# Fitting an antibody to a mixed acidic and hydrophobic site

This site posed an awkward chemical problem: acidic side chains sat among leucines, isoleucines and phenylalanines on a surface of helices and loops. Covering nonpolar groups is generally favorable, but stripping water from a neighboring charge is costly. The target was a contact-dependent growth inhibition system immunity protein from Burkholderiales, and the binder was an antibody Fv. Nothing was measured in a lab; every structure and outcome was a computed prediction.

Target sequence: MLDFWGGSVMGVHRILRCLFSACLNQDFDLIFGTADDAIRAFFDHGSRDEVLAAIEEIRAIVNMNLQESEAQKLILEDLGSCYYYPADWPSAALWLNHVVGLLGG

Starting Fv: VH: EVQLVQSGAEVKKPGDSLKISCKGSGYTFTKYQIGWVRQKPGKGLEWMGIIYPENSITRYSPSSLGQVSISVDKSISTAYLQWSSLKASDTAMYYCARYLLRRAGRRYYLLLDYWGQGTLVTVSS VL: QSVLTQPPSVSAAPGQKVTISCSGSNSNIGGRVFSWYQQLPETAPKLLIYENRPRPSGIPDRFSGSKSGTSATLGITGLQTGDEADYYCGTWLGSGGSGVFGTGTKVTVL

Backbone model:
């Protein structure tokens, strides 16, 4: 069975979903140390194409100008980040731009 | 050059406390998790737990939880395995080993790339 | 807790091939990456194979790994007396999980 690409809810933010599920999972502090270190591991081990795609997906989210409650649901529930960014960051946009910086964007 | 050097063999009695050590060298100690693995006489390998020295986050196997304590001293690149009250059933060889983080496809996983020489702990009356 | 089952022993003559299976008792082990460890008599284990690949520096090409479904296999070709050892598979059970080792397989060279 082939994964469906583009247009579907399953295809939206595909690379970022992978990044968050693989790197910001419930064990991220045991596996990587900090959320920033988890993102750095993705940068270090990911292909150039993956990293660039992640940056593009993040920027698309930031450009949606979501209400903060909508952004929290997207990041923490739909994309599955176990890192609770609201404890350390005043907004999703600020945190996501920080993530872009860690990815070299 | 990566080395994990463990403390020497121990002969103890039931009820004794014990703390054994595992000193890492040849790498940045705080950047790799340390696992503890036991091997009872004539038996296979049994995972006991893991610690990430950077933040001291630990996880224990069900059989080890509440029975033993894993800790680190980052300043001397040393991990510890500690019992407050040994039992005869704790007689085993204890290995520390370093975890290596790898990626396969979209999954990250951990494997043990360097092992200590082992510390034999004998608990008998 | 999940168990990785291996045959207790395998044996073959020098120069022959042996295979060692490693399988989980439940479907949640599927999709995991398996590593293989060799424990020579009276020594500490050492990492032999991960990701179907040889192997840290110094491990001969005779050692290979493969995976099918929820099962992993270690292959040893050109069997030598120095290969007599116990072999363990291992995996990390993913997020919220733990490390686990297989039950171990003794390889005997006839």
């Amino acid at each position: 069975m082939l994964d469906f690409w583009g247009g579907s809810v399953m295809g939206v933010h595909r690379i970022l979903r992978c990044l968050f599920s693989a790197c910001l999972n419930q064990d991220f502090d045991l596996i990587f140390g900090t959320a920033d270190d988890a993102i750095r591991a993705f940068f270090d081990h990911g292909s150039r194409d993956e990293v660039l795609a992640a940056i593009e997906e993040i920027r698309a989210i930031v450009n949606m100008n979501l209400q903060e409650s909508e952004a929290q649901k997207l990041i923490l529930e739909d994309l599955g980040s176990c890192y609770y960014y609201p404890a350390d960051w005043p907004s999703a946009a600020l945190w996501l731009n920080h993530v872009v910086g860690l990815l070299g964007g | 050059e990566v080395q994990l050097v463990q403390s020497g063999a121990e002969v103890k009695k039931p009820g004794d406390s014990l703390k054994i050590s595992c000193k890492g060298s040849g790498y940045t100690f705080t950047k790799y998790q340390i696992g503890w693995v036991r091997q009872k006489p004539g038996k296979g390998l049994e995972w006991m737990g893991i610690i990430y020295p950077e933040n001291s986050i630990t996880r224990y196997s069900p059989s080890s939880l509440g029975q033993v304590s894993i800790s680190v001293d980052k300043s001397i690149s040393t991990a510890y395995l500690q019992w407050s009250s040994l039992k005869a059933s704790d007689t085993a060889m204890y290995y520390c080993a370093r975890y290596l983080l790898r990626r396969a496809g979209r999954r990250y996983y951990l494997l043990l790339d360097y092992w200590g020489q082992g510390t034999l702990v004998t608990v008998s009356s | 807790q999940s168990v990785l089952t291996q045959p207790p022993s395998v044996s073959a003559a020098p120069g022959q091939k042996v295979t060692i299976s490693c399988s989980g008792s439940n479907s949640n082990i599927g999709g995991r990456v398996f590593s293989w460890y060799q424990q020579l008599p009276e020594t500490a284990p050492k990492l032999l194979i991960y990701e179907n690949r040889p192997r840290p520096s110094g491990i001969p090409d005779r050692f290979s790994g493969s995976k099918s479904g929820t099962s992993a296999t270690l292959g040893i070709t050109g069997l030598q007396t120095g290969d007599e050892a116990d072999y363990y598979c291992g995996t990390w059970l993913g997020s919220g999980g733990s490390g686990v080792f297989g039950t171990g397989t003794k390889v005997t060279v006839l």

Binder residues are labelled HC (heavy chain) or LC (light chain), and numbering runs sequentially along each chain. Each candidate was made from, and compared with, the best design so far, called the reference.

## 1. HC Arg103→Tyr

In CDR-H3, HC Arg103 lay against target His45 and formed a salt bridge with target Glu50. With tyrosine there, the binder likely ranked above the starting design, and it became the reference.

The ring kept the His45 contact but gave up the salt bridge. HC Tyr108 gained a hydrogen bond to that histidine, while HC Tyr52 lost one to the backbone of target Phe32. An aromatic ring may have suited this spot better than a flexible cation.

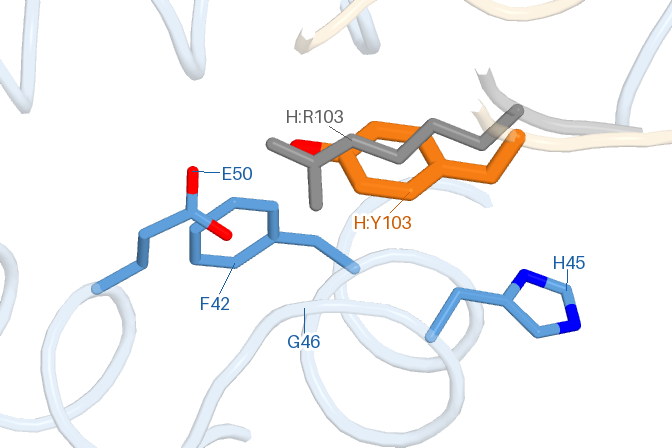
HC Arg103→Tyr, with the old side chain gray, the new one orange, and target Phe42, His45, Gly46 and Glu50 blue. These views use one predicted model apiece and draw its polar contacts as dashes; the text goes by what most predictions agree on, which may be fewer bonds.

## 2. HC Tyr52→Val and HC Tyr103→Val

HC Tyr52 in CDR-H2 covered target Leu30, Phe32 and Gly33, and HC Tyr103 touched target His45. Basically, the pair pushed predicted binding sharply downward and was dropped.

No reliable pose emerged, leaving no contacts to interpret. Short, branched valines may have lacked the necessary reach, but neither could be blamed individually.

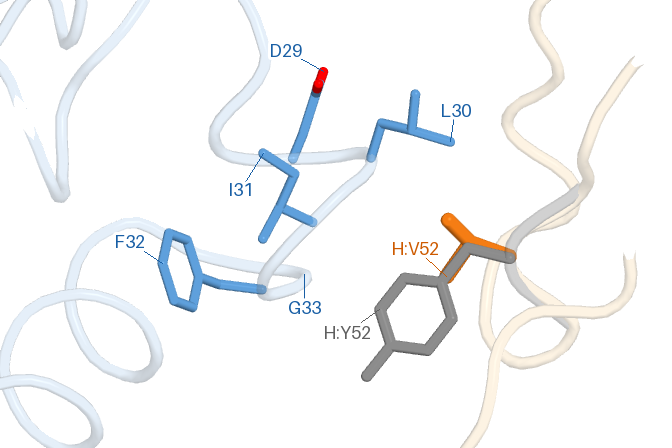
HC Tyr52→Val, overlaid on the reference pose beside target Leu30, Phe32 and Gly33.

## 3. HC Tyr52→Phe

This mutation removed the hydroxyl from the ring lying on target Leu30, Phe32 and Gly33. Against the target, the candidate was predicted to perform on par with the reference, which stayed.

Phenylalanine kept the same packing, suggesting that the hydroxyl was dispensable.

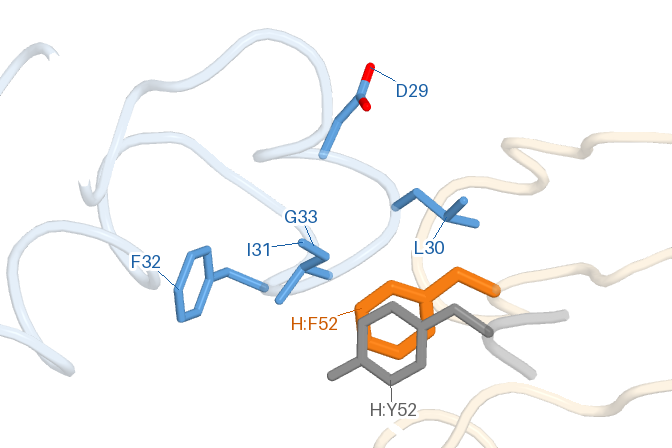
HC Tyr52→Phe near target Leu30, Phe32 and Gly33.

## 4. HC Tyr52→Leu and HC Tyr108→Trp

HC Tyr52 still covered target Leu30, Phe32 and Gly33. HC Tyr108 in CDR-H3 sat among target Ala22, Cys23, Phe32, Ala41 and His45, hydrogen bonding to His45 and the backbone of Ala41 and Phe42. With both mutations, the binder was predicted to rank above the reference, and both were carried forward.

Tryptophan lost those hydrogen bonds but extended the packing to target Phe42. Leucine retained only target Leu30, and HC Leu110 picked up target Ile31. The larger indole plausibly filled its nonpolar surroundings better, although the gain could only be credited to the pair.

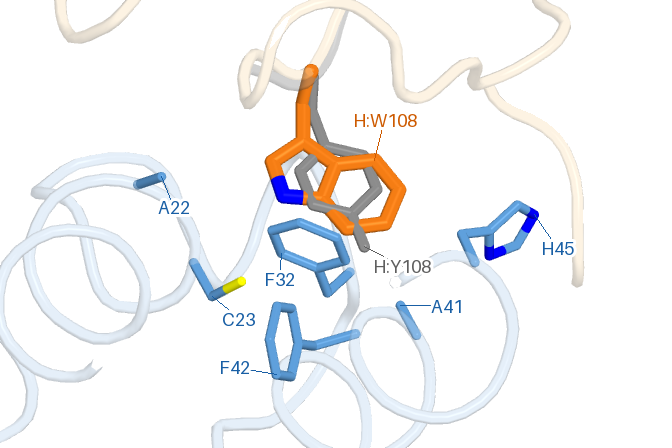
HC Tyr108→Trp among target Ala22, Cys23, Phe32, Ala41, Phe42 and His45.

## 5. HC Arg59→Asn and HC Tyr103→Leu

HC Arg59 in CDR-H2 made a salt bridge with target Asp27 and leaned on target Leu30, while HC Tyr103 met target His45. Together, the mutations pushed modelled binding downward and were not kept.

Asparagine lost the salt bridge and only grazed Leu30. Leucine still reached His45, but HC Leu110 lost target Ile31. Losing either the charge pair or the ring could have been responsible.

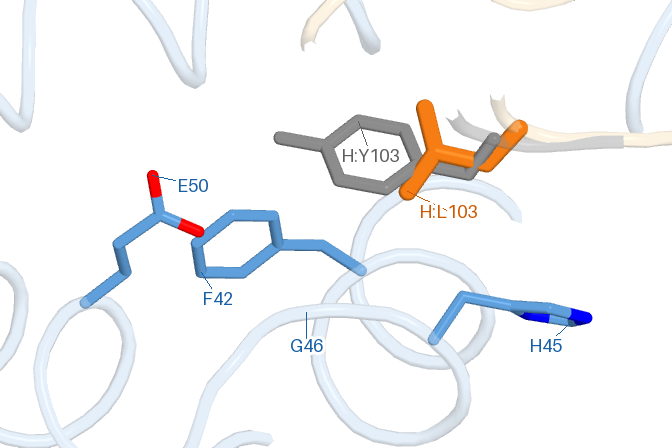
HC Tyr103→Leu beside target Phe42, His45, Gly46 and Glu50.

## 6. HC Gln33→Asp

HC Gln33 in CDR-H1 hydrogen bonded to the backbone of target Leu30 and Ile31. The aspartate candidate performed far worse than the reference in the prediction and was discarded.

The binder could not be placed with confidence. Glutamine can donate hydrogen bonds to backbone carbonyls, whereas charged aspartate cannot, and its charge probably sat poorly beside this acidic stretch.

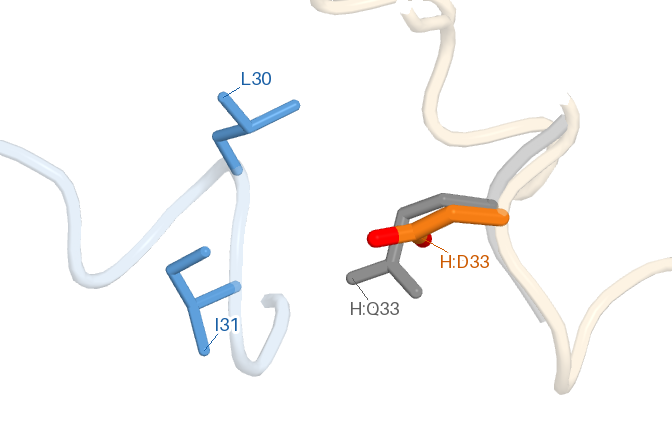
HC Gln33→Asp, overlaid on the reference pose beside target Leu30 and Ile31.

## 7. HC Trp108→Pro

HC Trp108 nestled among target Ala22, Cys23, Phe32, Ala41, Phe42 and His45. With proline, the binder likely ranked far below the reference, so tryptophan stayed.

The modelled pose was too uncertain to read. Proline presumably sacrificed the broad packing surface and may also have distorted the loop.

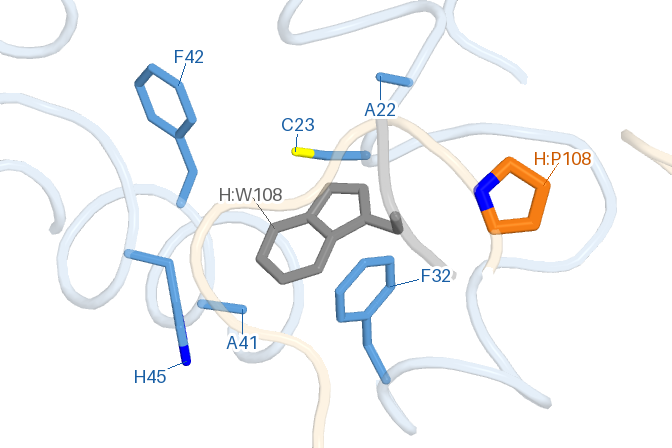
HC Trp108→Pro, overlaid on the reference pose near target Cys23, Phe32, Phe42 and His45.

## 8. HC Tyr103→Leu and LC Ser95→His

HC Tyr103 rested on target His45, and LC Ser95 in CDR-L3 brushed target Gln26 and Asp27. Basically, these mutations pushed predicted binding downward, and neither was retained.

Both replacements kept the same partners, so the contacts did not explain the decline. Leucine at HC 103 was shared with candidate 5, making it a suspect, though it was not tested alone.

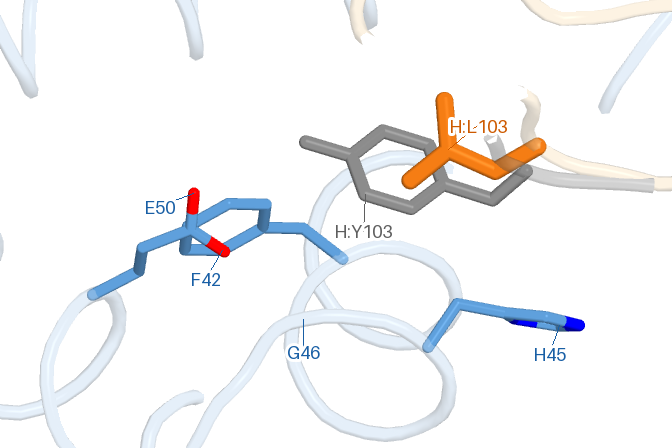
HC Tyr103→Leu with target Phe42, His45, Gly46 and Glu50.

## 9. HC Tyr103→Ala

Here the ring touching target His45 was cut back to a methyl group, with no other mutation. Against the target, the candidate was computed to perform worse than the reference and was set aside.

Alanine still contacted His45, but HC Leu110 lost target Ile31. Merely reaching the histidine seemed insufficient; tyrosine's broad face may also have steadied the loop.

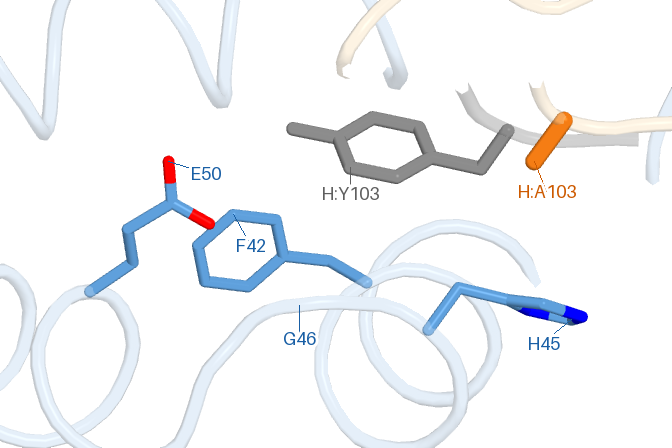
HC Tyr103→Ala near target Phe42, His45, Gly46 and Glu50.

## 10. HC Arg106→Phe

HC Arg106 in CDR-H3 formed a salt bridge with target Glu50 in the reference, having started out against target Cys18 and near the like charge of target Arg14. With phenylalanine, the binder was predicted to rank far above the reference and replaced it.

The ring packed against target Ile15, Cys18, Leu19, Phe42 and Glu50. HC Tyr103 also gained contacts with target Phe42 and Gly46 and a hydrogen bond to Glu50. Phenylalanine probably buried a hydrophobic patch that arginine had served poorly, while tyrosine gave the glutamate another polar partner.

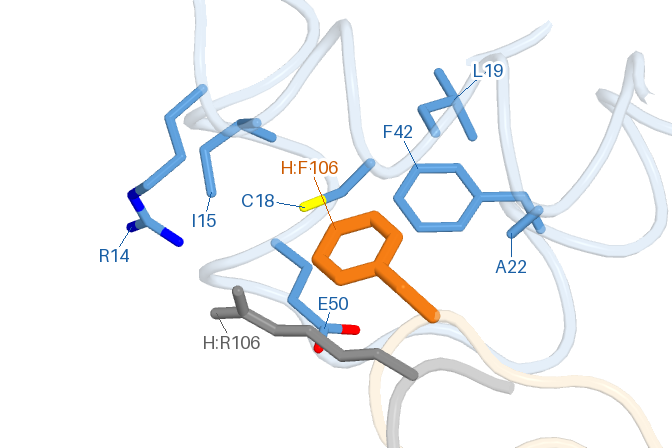
HC Arg106→Phe among target Arg14, Ile15, Cys18, Leu19, Phe42 and Glu50.

## 11. HC Ile57→Ser

HC Ile57 in CDR-H2 lay against target Asp29 and Leu30. Serine left predicted binding essentially where it was, and the reference stood.

The smaller residue touched the same partners, suggesting that hydrophobic bulk mattered little here.

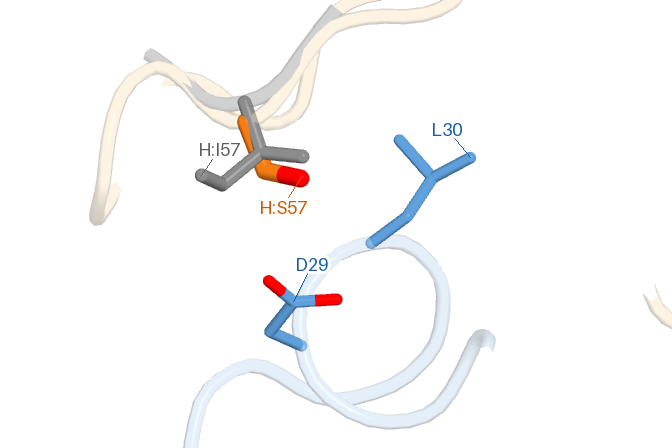
HC Ile57→Ser beside target Asp29 and Leu30.

## 12. LC Leu93→Tyr

LC Leu93 in CDR-L3 had no consistent contact with the target. The tyrosine candidate was predicted to perform on par with the reference and was not adopted.

Tyrosine found no lasting partner either, which probably explained the tie.

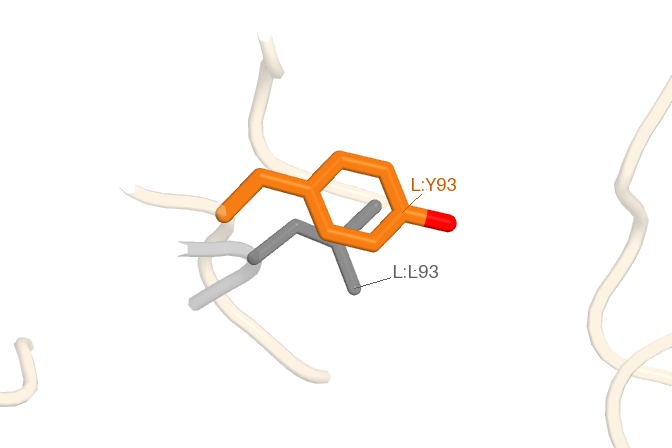
LC Leu93→Tyr, with no target residue close enough to draw.

## 13. LC Ser95→Arg

In this reference, LC Ser95 hydrogen bonded to target Gln26. With arginine, the binder likely ranked alongside the reference, so serine remained.

Arginine lay against target Asn25 instead, apparently trading one modest contact for another.

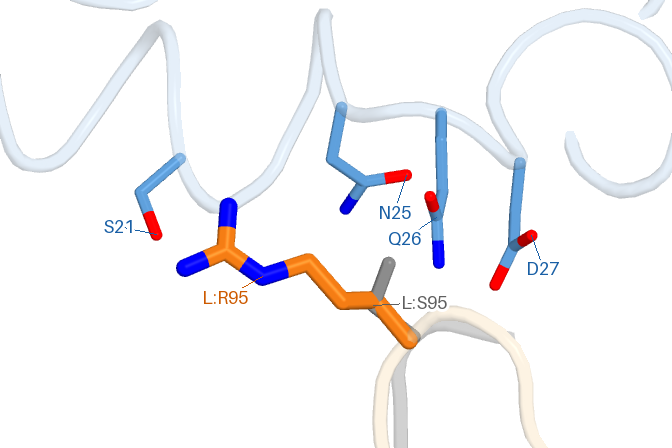
LC Ser95→Arg near target Ser21, Asn25, Gln26 and Asp27.

## 14. LC Gly97→Ala

LC Gly97 in CDR-L3 only skimmed target Asp27. Basically, alanine pushed computed binding neither up nor down, and it was not kept.

It packed against Asp27 and made a backbone hydrogen bond to it. That bond may have done little more than replace one to water.

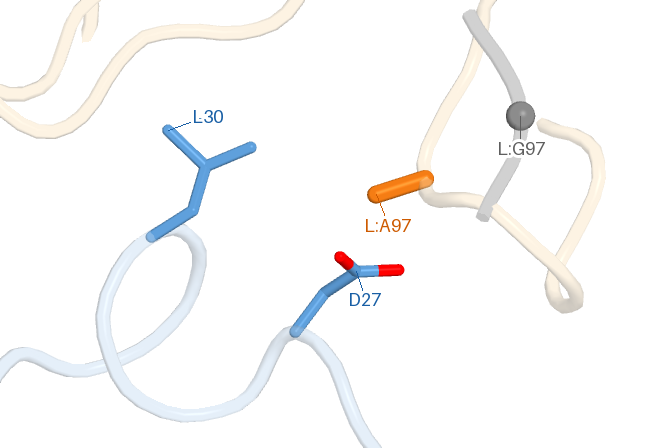
LC Gly97→Ala beside target Asp27 and Leu30.

## 15. HC Ile57→Ser and LC Leu93→Tyr

HC Ile57 touched target Asp29 and Leu30, while LC Leu93 lacked a steady target partner. The combined candidate performed on par with the reference in the prediction, and the reference stayed.

Serine kept the packing and added a hydrogen bond to target Asp29, which also gained a salt bridge from HC Arg59. The LC Gly97 backbone bonded to target Asp27, and the tyrosine remained unengaged. The cost of shedding water may have offset these polar gains.

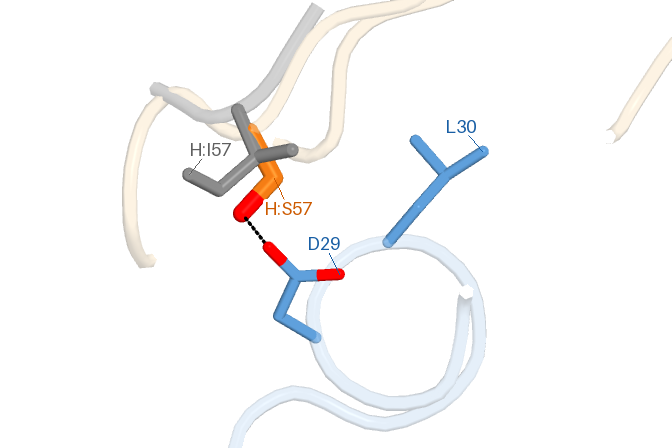
HC Ile57→Ser with target Asp29 and Leu30.

## 16. LC Gly96→Lys

LC Gly96 in CDR-L3 made a backbone hydrogen bond to target Asp27. With lysine, the binder was predicted to rank alongside the reference, and glycine was retained.

Lysine made no stable target contact, while HC Glu54 no longer sat close to the like charge of target Asp37. The lost bond and relieved repulsion may have cancelled, or both may have been minor.

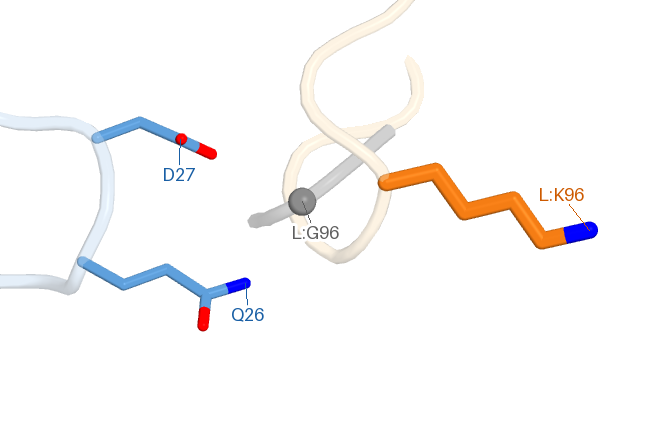
LC Gly96→Lys near target Gln26 and Asp27.

## The final design and what the target favored

Candidate 10 was the overall best, predicted to bind far better than the start. It carried HC Tyr52→Leu, HC Arg103→Tyr, HC Arg106→Phe and HC Tyr108→Trp, and its interface was modelled with confidence.

Final Fv: VH: EVQLVQSGAEVKKPGDSLKISCKGSGYTFTKYQIGWVRQKPGKGLEWMGIILPENSITRYSPSSLGQVSISVDKSISTAYLQWSSLKASDTAMYYCARYLLRYAGFRWYLLLDYWGQGTLVTVSS VL: QSVLTQPPSVSAAPGQKVTISCSGSNSNIGGRVFSWYQQLPETAPKLLIYENRPRPSGIPDRFSGSKSGTSATLGITGLQTGDEADYYCGTWLGSGGSGVFGTGTKVTVL

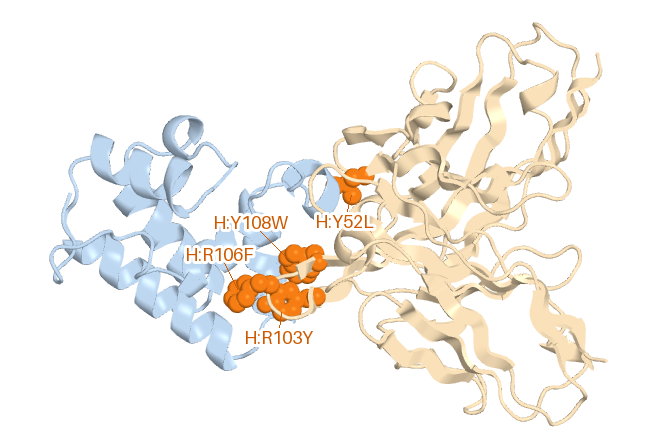
The final complex, with the target pale blue, the binder pale orange, and side chains differing from the start as orange spheres.

The predictions favored an aromatic CDR-H3: phenylalanine at HC 106 against target Ile15, Cys18 and Leu19, tyrosine at HC 103 beside target His45 and Glu50, and a large ring at HC 108 against target Phe32 and Phe42. Tryptophan's advantage at that last position was seen only together with leucine at HC 52.

They also favored keeping HC Gln33 as a partner for the target backbone and a sizeable nonpolar or aromatic residue at HC 52. Less certainly, they supported HC Arg59 opposite target Asp27. HC 57 and the tested CDR-L3 positions tolerated changes without a clear gain.

The predictions argued against aspartate at HC 33, proline at HC 108, shrinking HC 103, and paired valines at HC 52 and 103. Arginine at HC 103 or 106 was also the poorer choice, even when it formed a salt bridge.